Nanobody mutations at a helical site on a TetR family regulator

A surface that mixes hydrophobic side chains with charges of both signs poses a chemical problem: covering the nonpolar part can strip water from the charged groups beside it. The target here, a TetR family transcriptional regulator from Actinomycetes, presented such a surface on its helices and an adjoining loop. All structures were modelled, and effects on binding were predicted from them rather than measured.

Target sequence: MTSDVASRLRRAPRQERSRAMVDRILDAGEQMLIAHGFDGASTNRIAAAAGISPGSLYQYFPNKDAIAAAVIDRFSDQLSARVAARVSERLDQPAPDYVRESIAALIEALDVHPEFLRAVMEQTPRLGTGSKLVAFEQRIGELTVAYLTINKRQVRTDVTVDVAAWMLVRMVEHLCVRYILDQPSIEREKFIDEVTLMALNYLRPWPTPPEDCFGSPR

Starting nanobody: QVQLQESGGGLVQAGGSLRLSCAASGRTFSAALMGWFRQAPGKEREFVTAIFLSFDATNYADSVKGRFTISRDNAKNTAYLQMNSLKPEDTAVYYCAGIFSDPNNPGRLFDYWGQGTQVTVSS

A model of the two together, with the target as the first chain:
Amino acid sequence: MTSDVASRLRRAPRQERSRAMVDRILDAGEQMLIAHGFDGASTNRIAAAAGISPGSLYQYFPNKDAIAAAVIDRFSDQLSARVAARVSERLDQPAPDYVRESIAALIEALDVHPEFLRAVMEQTPRLGTGSKLVAFEQRIGELTVAYLTINKRQVRTDVTVDVAAWMLVRMVEHLCVRYILDQPSIEREKFIDEVTLMALNYLRPWPTPPEDCFGSPR
Amino acid sequence: QVQLQESGGGLVQAGGSLRLSCAASGRTFSAALMGWFRQAPGKEREFVTAIFLSFDATNYADSVKGRFTISRDNAKNTAYLQMNSLKPEDTAVYYCAGIFSDPNNPGRLFDYWGQGTQVTVSS
């Protein structure tokens, strides 16, 4: 169970059966958000889908806002874990390879449940401060800062690593989410190449490449 | 402020082993990554290895894969570098580095560096 999900609970699970019940409730919440949207996803419907009484559900979550927030936090953590599994042990590879693999990993992760992604991004109101994918942005931001720090030779010197990471994570996230949801007439490999090109060009000075920027031409 | 202190360096014969430690002290932000860089005489500092604490993932430079192992002890706020099968080309000053997040603003990240510890591998 992730730290963000735990912060949404009335109380932390004490046993493995309780953690399994939390997962069942979140699965039911996800199904109700997809099928009925946020307004139609009542605690009664979620309890019925989870196979428990509304009273039992209330012992775990105070309202549907808390359930929806926990479902979104779990999704955000899953996205970060899937991307990290592809790239977190490749921090010394050249920027073109690292950036492309990161974008490909995110696209693959977002495409697992596109109907749920739409429910989260377009059909559920903001239930707290900040981005809906805040856990993903924080975790991938840490990874990006680590990459840029290790490979600082390949990065232009007139931007700080924390600024570059903040900009790249949000640019890539937004474009990838819109690609999956809007289904533009752009082949997937071409889309990945174009976003990769944008990220690489951002990292080097314009209009003249620095002598130590990027190991490969575009 | 976070302070990083390396220990465990020294002189060792080729083929031998050393274990380096990096202890973080002071007011500690959450560590996102801890790792090691090295600088040989007349050369640029290079990446050796890192452990990414949020994902429990490790990274190694090609030149040290299979010989070096990074690990951590979160209770002691310490990272360790086990160096086996040492070669003369491993001779360098080894620097601990860490990337830490501000607990009040996790989007703010800070890097801290140790003073360095000398490792000398004789042939």

Numbering is sequential along each chain and follows no antibody scheme. In the starting binder's CDR2 loop, Phe52 lay against target Glu142 and Leu143, Phe55 against target Ser80, Ala84 and Arg139, and Asn59 hydrogen-bonded to the target loop. In CDR3, Ile99 and Leu109 both touched target Val145. Each design was made from the best one so far, the incumbent, and compared with it.

F52S/I99N/P106I was expected to be a much weaker binder. No reliable complex emerged. Binder Phe52 had covered target Glu142 and Leu143, and Ile99 target Val145 and Ala146, whereas Pro106 only grazed target Gln138. Making two hydrophobic contact residues polar was a plausible cause, though no mutation was isolated.

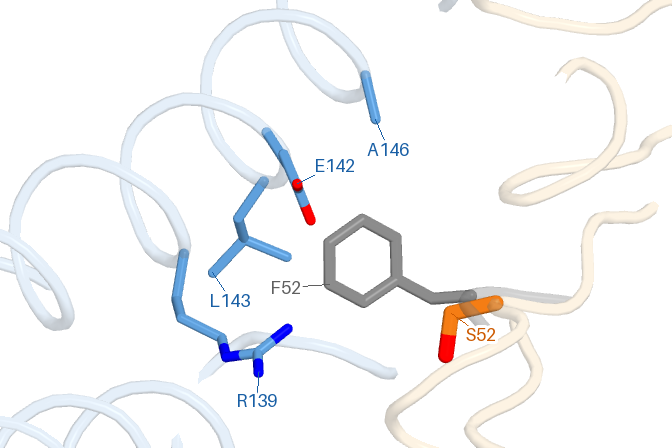
F52S laid onto the earlier pose near target Arg139, Glu142, Leu143 and Ala146, with the old side chain gray, the new one orange and target residues blue. Only one of the repeated predictions is pictured each time, with dashes for its possible hydrogen bonds; some don't hold up in repeat predictions, and the text doesn't count them.

F52L alone was expected to give a much stronger binder, and it became the incumbent. Where the phenylalanine had met target Glu142 and Leu143, leucine rested on Ser88 and Leu91 in the target loop. Binder Ser54 gained a backbone hydrogen bond to target Arg139, and binder Phe55 exchanged target Ser80 for Leu143. The smaller, branched side chain probably let CDR2 settle better between helix and loop.

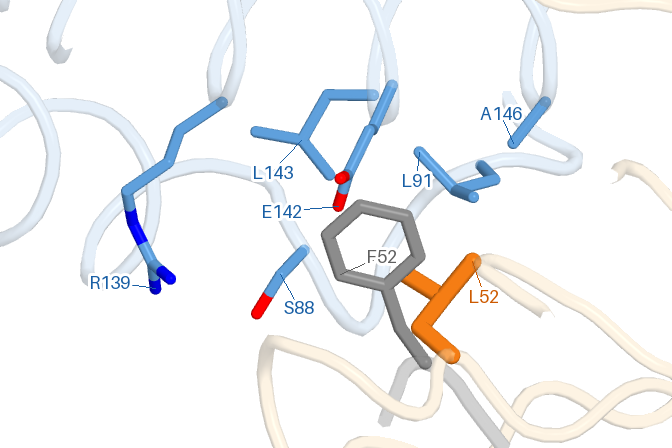
F52L among target Ser88, Leu91, Glu142 and Leu143.

For N59L/G107Q/L109V, the expectation was a far weaker binder. Leucine, lacking an amide side chain, lost the hydrogen bonds from binder Asn59 to the backbone of target Ser88, Arg90 and Leu91. Binder Val109 no longer reached target Glu142, and binder Arg108 lost its salt bridge with target Asp162. A new hydrogen bond from Gln107 to target Glu137 apparently could not compensate.

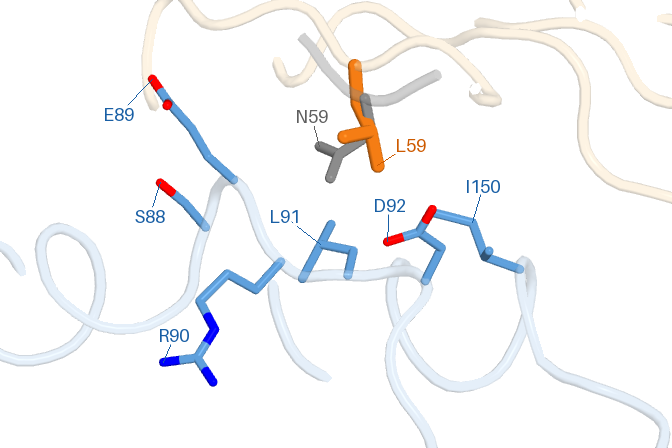
N59L beside the target loop from Ser88 to Asp92.

S54R/G107D/L109Y was expected to be a stronger binder and was carried forward. Binder Arg54 replaced serine's hydrogen bond to target Glu142 with a salt bridge, although it lay near the like charge of target Arg139. Where glycine had made no steady contact, Asp107 touched target Trp166 and paired with target Arg170. Tyr109 kept leucine's contacts and added packing and a backbone hydrogen bond to target Asp162. Any of the three could have contributed.

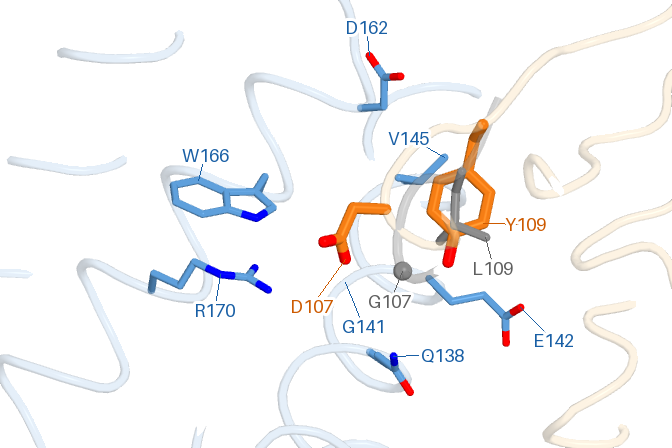
L109Y and G107D with target Glu142, Val145, Asp162, Trp166 and Arg170.

L52M/T58S/R108F gave a design expected to bind more weakly. Binder Phe108 still touched target Asp162 but could not form arginine's salt bridge. Met52 kept target Leu91 while trading Ser88 for Glu142, Leu143 and Ala146, and binder position 58 remained peripheral. The lost charge pair or the shifted packing may have been responsible.

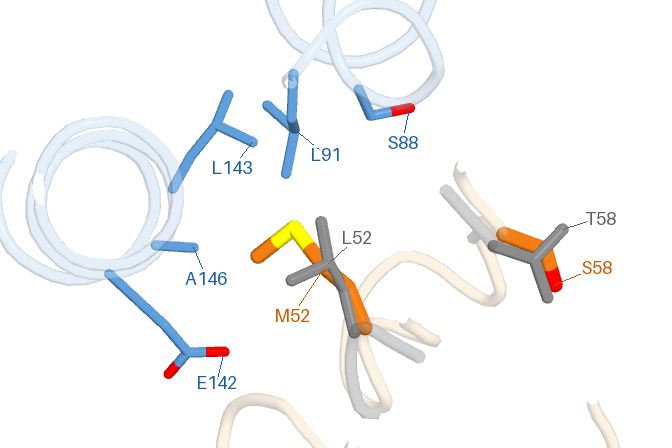
L52M and T58S with target Ser88, Leu91, Glu142, Leu143 and Ala146.

With R54Y/A57Y/T58R, a weaker binder was expected. Binder Tyr54 lay on target Arg139 without a salt bridge to Glu142, Tyr57 extended to target Ala84, and Arg58 found no steady partner. Binder Tyr109 also swapped its hydrogen bond with target Asp162 for one to the backbone of target Gln138. The added aromatic packing seemingly did not repay the losses.

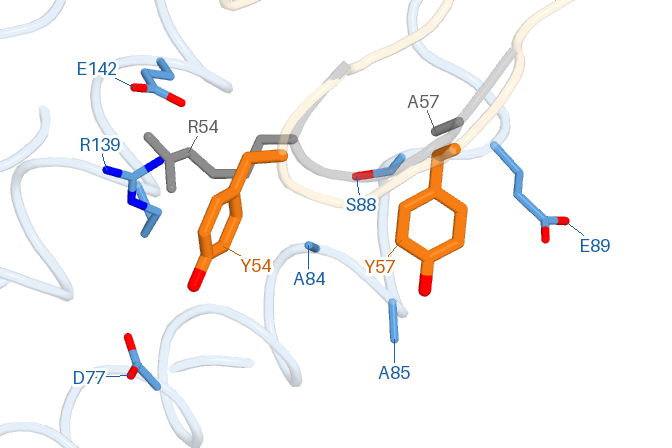
A57Y and R54Y with target Ala84, Ser88, Glu89, Arg139 and Glu142.

L33I/D107W/Y109N was expected to bind far more weakly, and its placement on the target was uncertain. In the incumbent, Leu33 had touched target Ala146, Asp107 had paired with target Arg170, and Tyr109 had spanned target Glu142, Val145 and Asp162. Removing both a charge and a broad contact ring may have undermined CDR3.

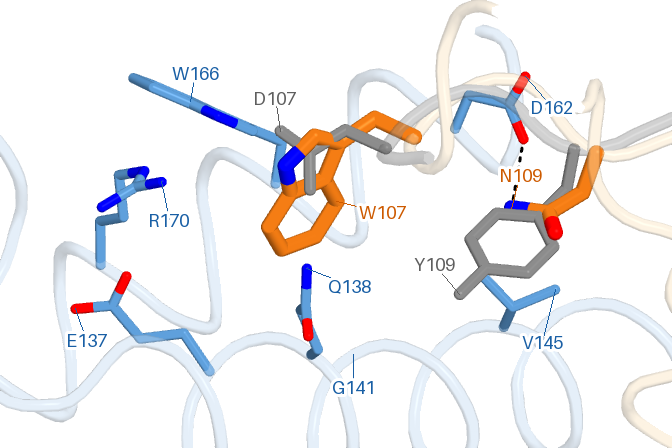
D107W and Y109N with target Val145, Asp162, Trp166 and Arg170.

D56N/N59I/I99H produced what was expected to be a much weaker binder. Ile59 touched target Asp92 but made none of asparagine's hydrogen bonds to the loop. His99 retained target Val145 and Thr149 and hydrogen-bonded to the latter, while Asn56 had no lasting contact. Binder Arg108 and Tyr109 lost their polar links to target Asp162, so losses in both CDR2 and CDR3 probably counted.

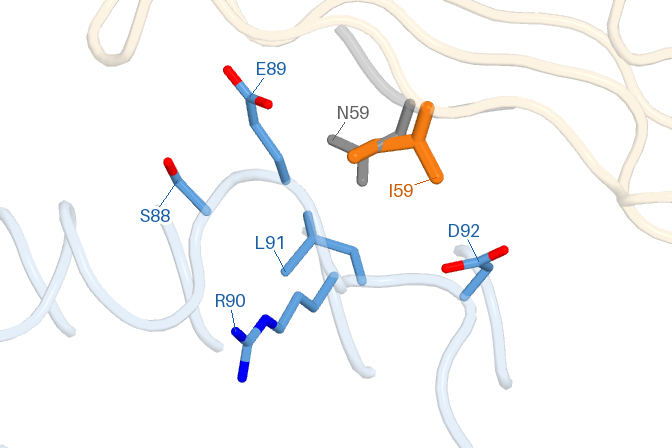
N59I beside target Ser88, Glu89, Arg90, Leu91 and Asp92.

S30R/A32T/S101Q was expected to bind more strongly and became the incumbent. Binder Arg30 formed a salt bridge with target Glu142, where serine had made no steady contact. Thr32 touched that glutamate as alanine had, and position 101 stayed off the interface. Binder Phe47 gained contact with target Asp92, while Asp107 lost its bridge to target Arg170. The new charge pair was the likeliest benefit, but it was not tested alone.

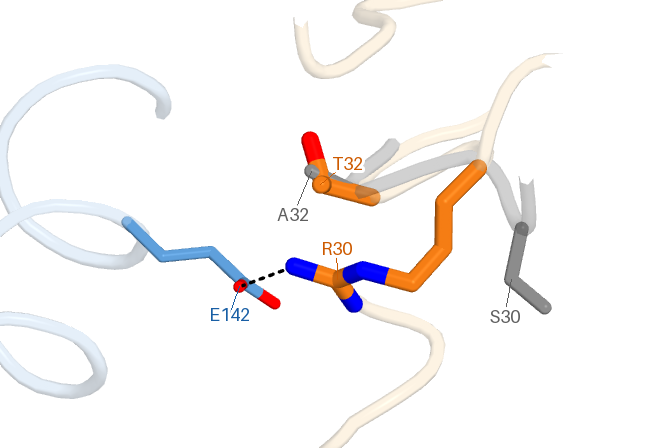
A32T and S30R with target Glu142.

L52Q by itself was expected to make a far weaker binder. The model gave no dependable binding geometry. Glutamine is close to leucine in size, which suggested that its polarity was ill suited to the space against target Ser88 and Leu91.

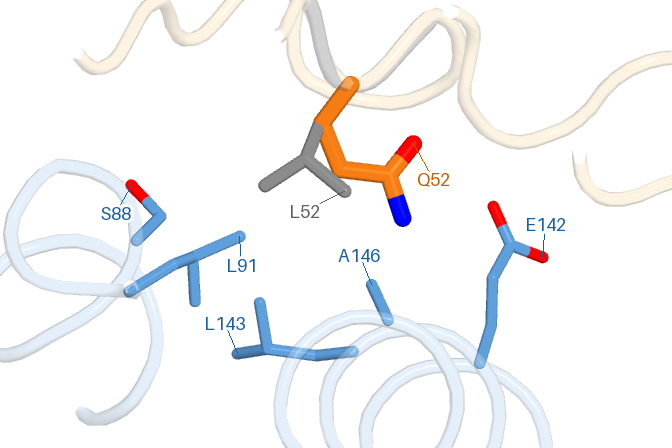
L52Q laid onto the earlier pose near target Ser88, Leu91 and Leu143.

For N59Q/I99T/R108K, much weaker binding was expected, and the complex could not be placed reliably. Glutamine kept the amide of binder Asn59, but its extra length may have spoiled the fit to the target loop's backbone. Threonine offered less nonpolar surface to target Val145, Ala146 and Thr149, and lysine might have paired differently with target Asp162. These effects could not be separated.

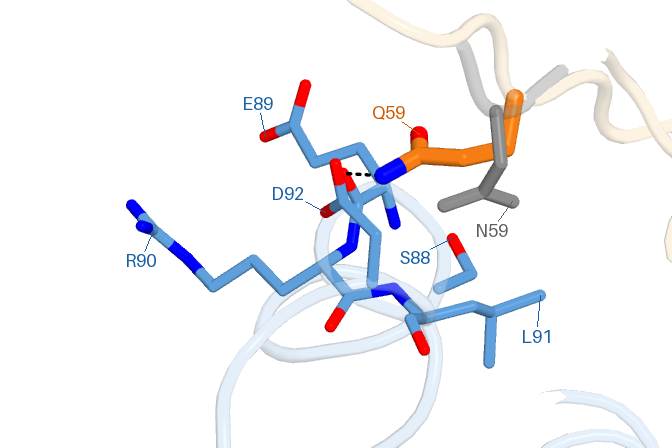
N59Q with the target loop from Ser88 to Asp92.

L33M was expected to bind about as well as the incumbent, which stayed in place. Binder Met33 kept leucine's contact with target Ala146 and also reached Ile150, while binder Asp107 gained a hydrogen bond to target Trp166. The contacts did not explain why these additions brought no gain.

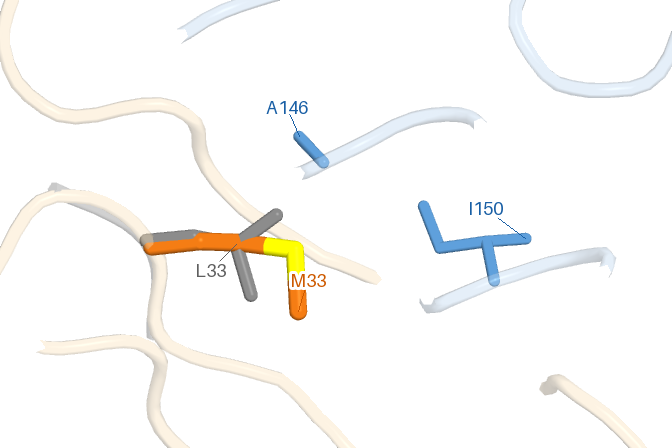
L33M with target Ala146 and Ile150.

L33M/R54Y/T58Y left expected binding essentially unchanged and was not kept. Binder Met33 again reached target Ile150, Tyr58 only brushed target Glu89, and Tyr54 gave up the salt bridge to target Glu142. Binder Asp107 regained its bridge to target Arg170. That recovery, or the presence of binder Arg30 as another partner for Glu142, may explain why this design fared better than the earlier one containing R54Y.

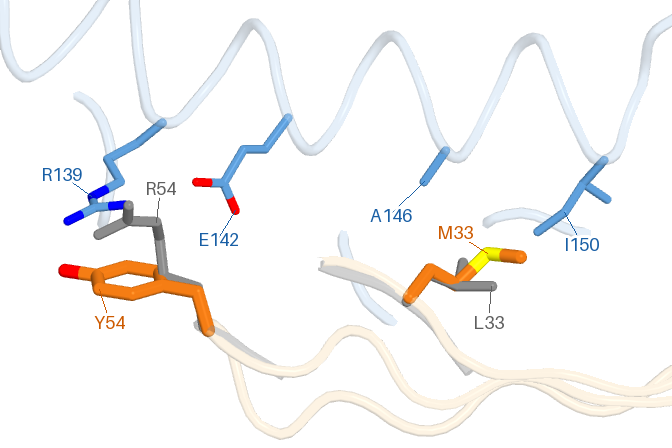
R54Y and L33M with target Arg139, Glu142, Ala146 and Ile150.

A57Y/I99Y/Y109F was expected to be a far weaker binder. With no trustworthy complex, the cause remained uncertain. Tyrosine may have been too bulky where binder Ile99 had fitted against target Val145, Ala146 and Thr149. The design also put a ring where Ala57 had met target Ser88 and removed the hydroxyl of binder Tyr109.

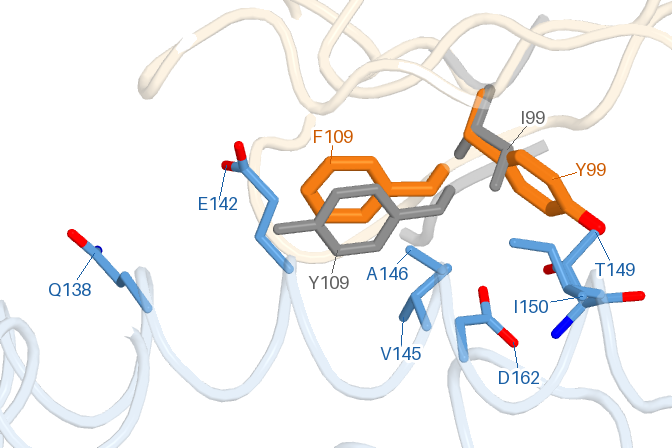
Y109F and I99Y laid onto the earlier pose near target Val145, Ala146, Thr149 and Asp162.

With L52E alone, the nanobody was expected to bind much more weakly, and no convincing bound arrangement was found. Putting a carboxylate where leucine had met target Ser88 and Leu91 would probably cost hydration, and nearby target Glu142 could have added repulsion.

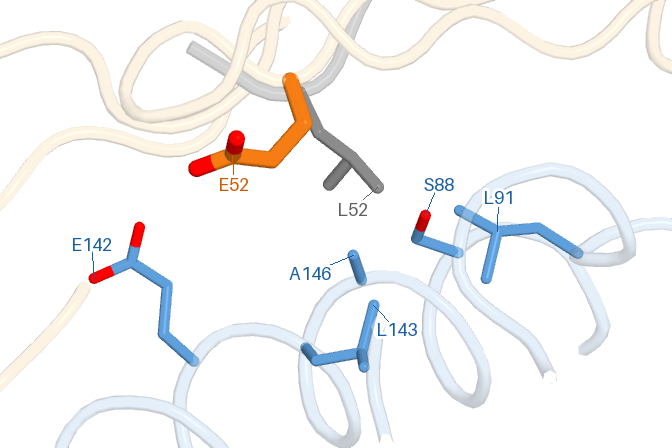
L52E laid onto the earlier pose near target Ser88, Leu91 and Glu142.

R30S/I99V/Y109D yielded a design expected to be a much weaker binder, with an unresolved binding mode. It removed the arginine that had paired with target Glu142 and shortened the side chain facing target Val145, Ala146 and Thr149. It also replaced binder Tyr109 with an acid, which target Glu142 and Asp162 would plausibly repel.

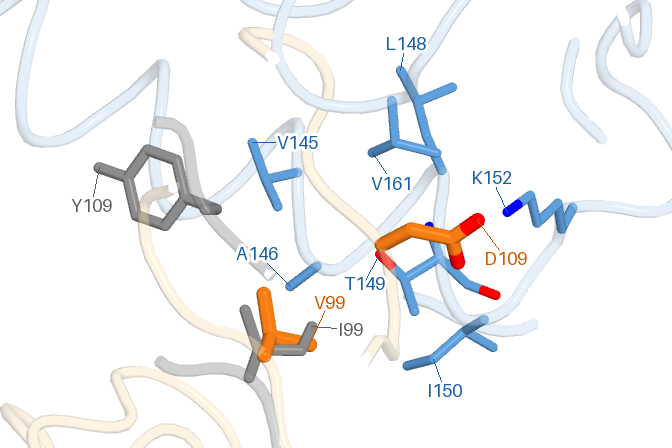
Y109D and I99V laid onto the earlier pose near target Val145, Ala146, Thr149 and Ile150.

L52F/R54S/Y109L, which restored three starting residues, was expected to bind far more weakly. Binder Phe52 left the target loop for Glu142, Leu143 and Ala146, and binder Phe55 lost target Leu143. Ser54 offered hydrogen bonds in place of the salt bridge to target Glu142, and Leu109 did not reach target Asp162. The result agreed with the earlier gains from the opposite mutations.

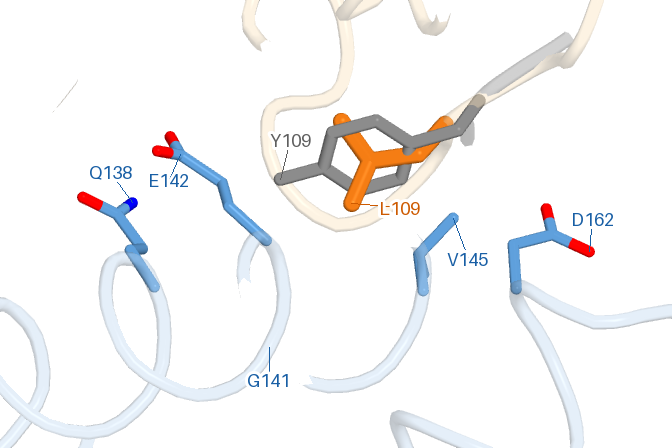
Y109L with target Glu142, Val145 and Asp162.

The best design overall carried S30R/A32T/F52L/S54R/S101Q/G107D/L109Y. It was expected to be a much stronger binder than the starting nanobody, and its interface was modelled with confidence.

Final sequence: QVQLQESGGGLVQAGGSLRLSCAASGRTFRATLMGWFRQAPGKEREFVTAILLRFDATNYADSVKGRFTISRDNAKNTAYLQMNSLKPEDTAVYYCAGIFQDPNNPDRYFDYWGQGTQVTVSS

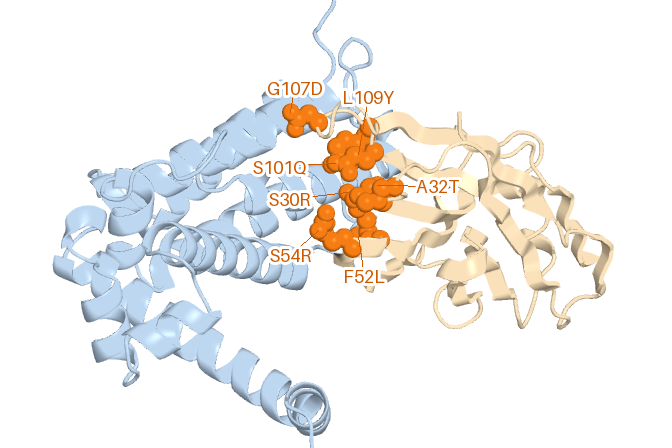
The whole final complex, with the target pale blue, the binder pale orange and side chains that differ from the start as orange spheres.

The predictions favored a closely fitted hydrophobic center bordered by complementary charges. The clearest preference, supported by single mutations, was for leucine at binder position 52, against target Ser88 and Leu91. Around it, binder Phe55, Leu33 and Ile99 covered the target helices, and framework Phe37 and Phe47 met target Ile150. Every design that replaced binder Ile99, or the backbone-binding amide of Asn59, was expected to bind much more weakly, though always with other mutations present.

At the border, the predictions favored arginines at binder positions 30 and 54 for target Glu142, although Arg54 appeared replaceable in one design that had Arg30. They also favored binder Arg108 and Tyr109 at target Asp162, and binder Asp107 near target Trp166 and Arg170, all on evidence from combined mutations. They argued against polar, acidic or aromatic replacements for binder Leu52 and, less directly, against smaller side chains at position 109 or giving up Asn59's hydrogen bonds for hydrophobic contact.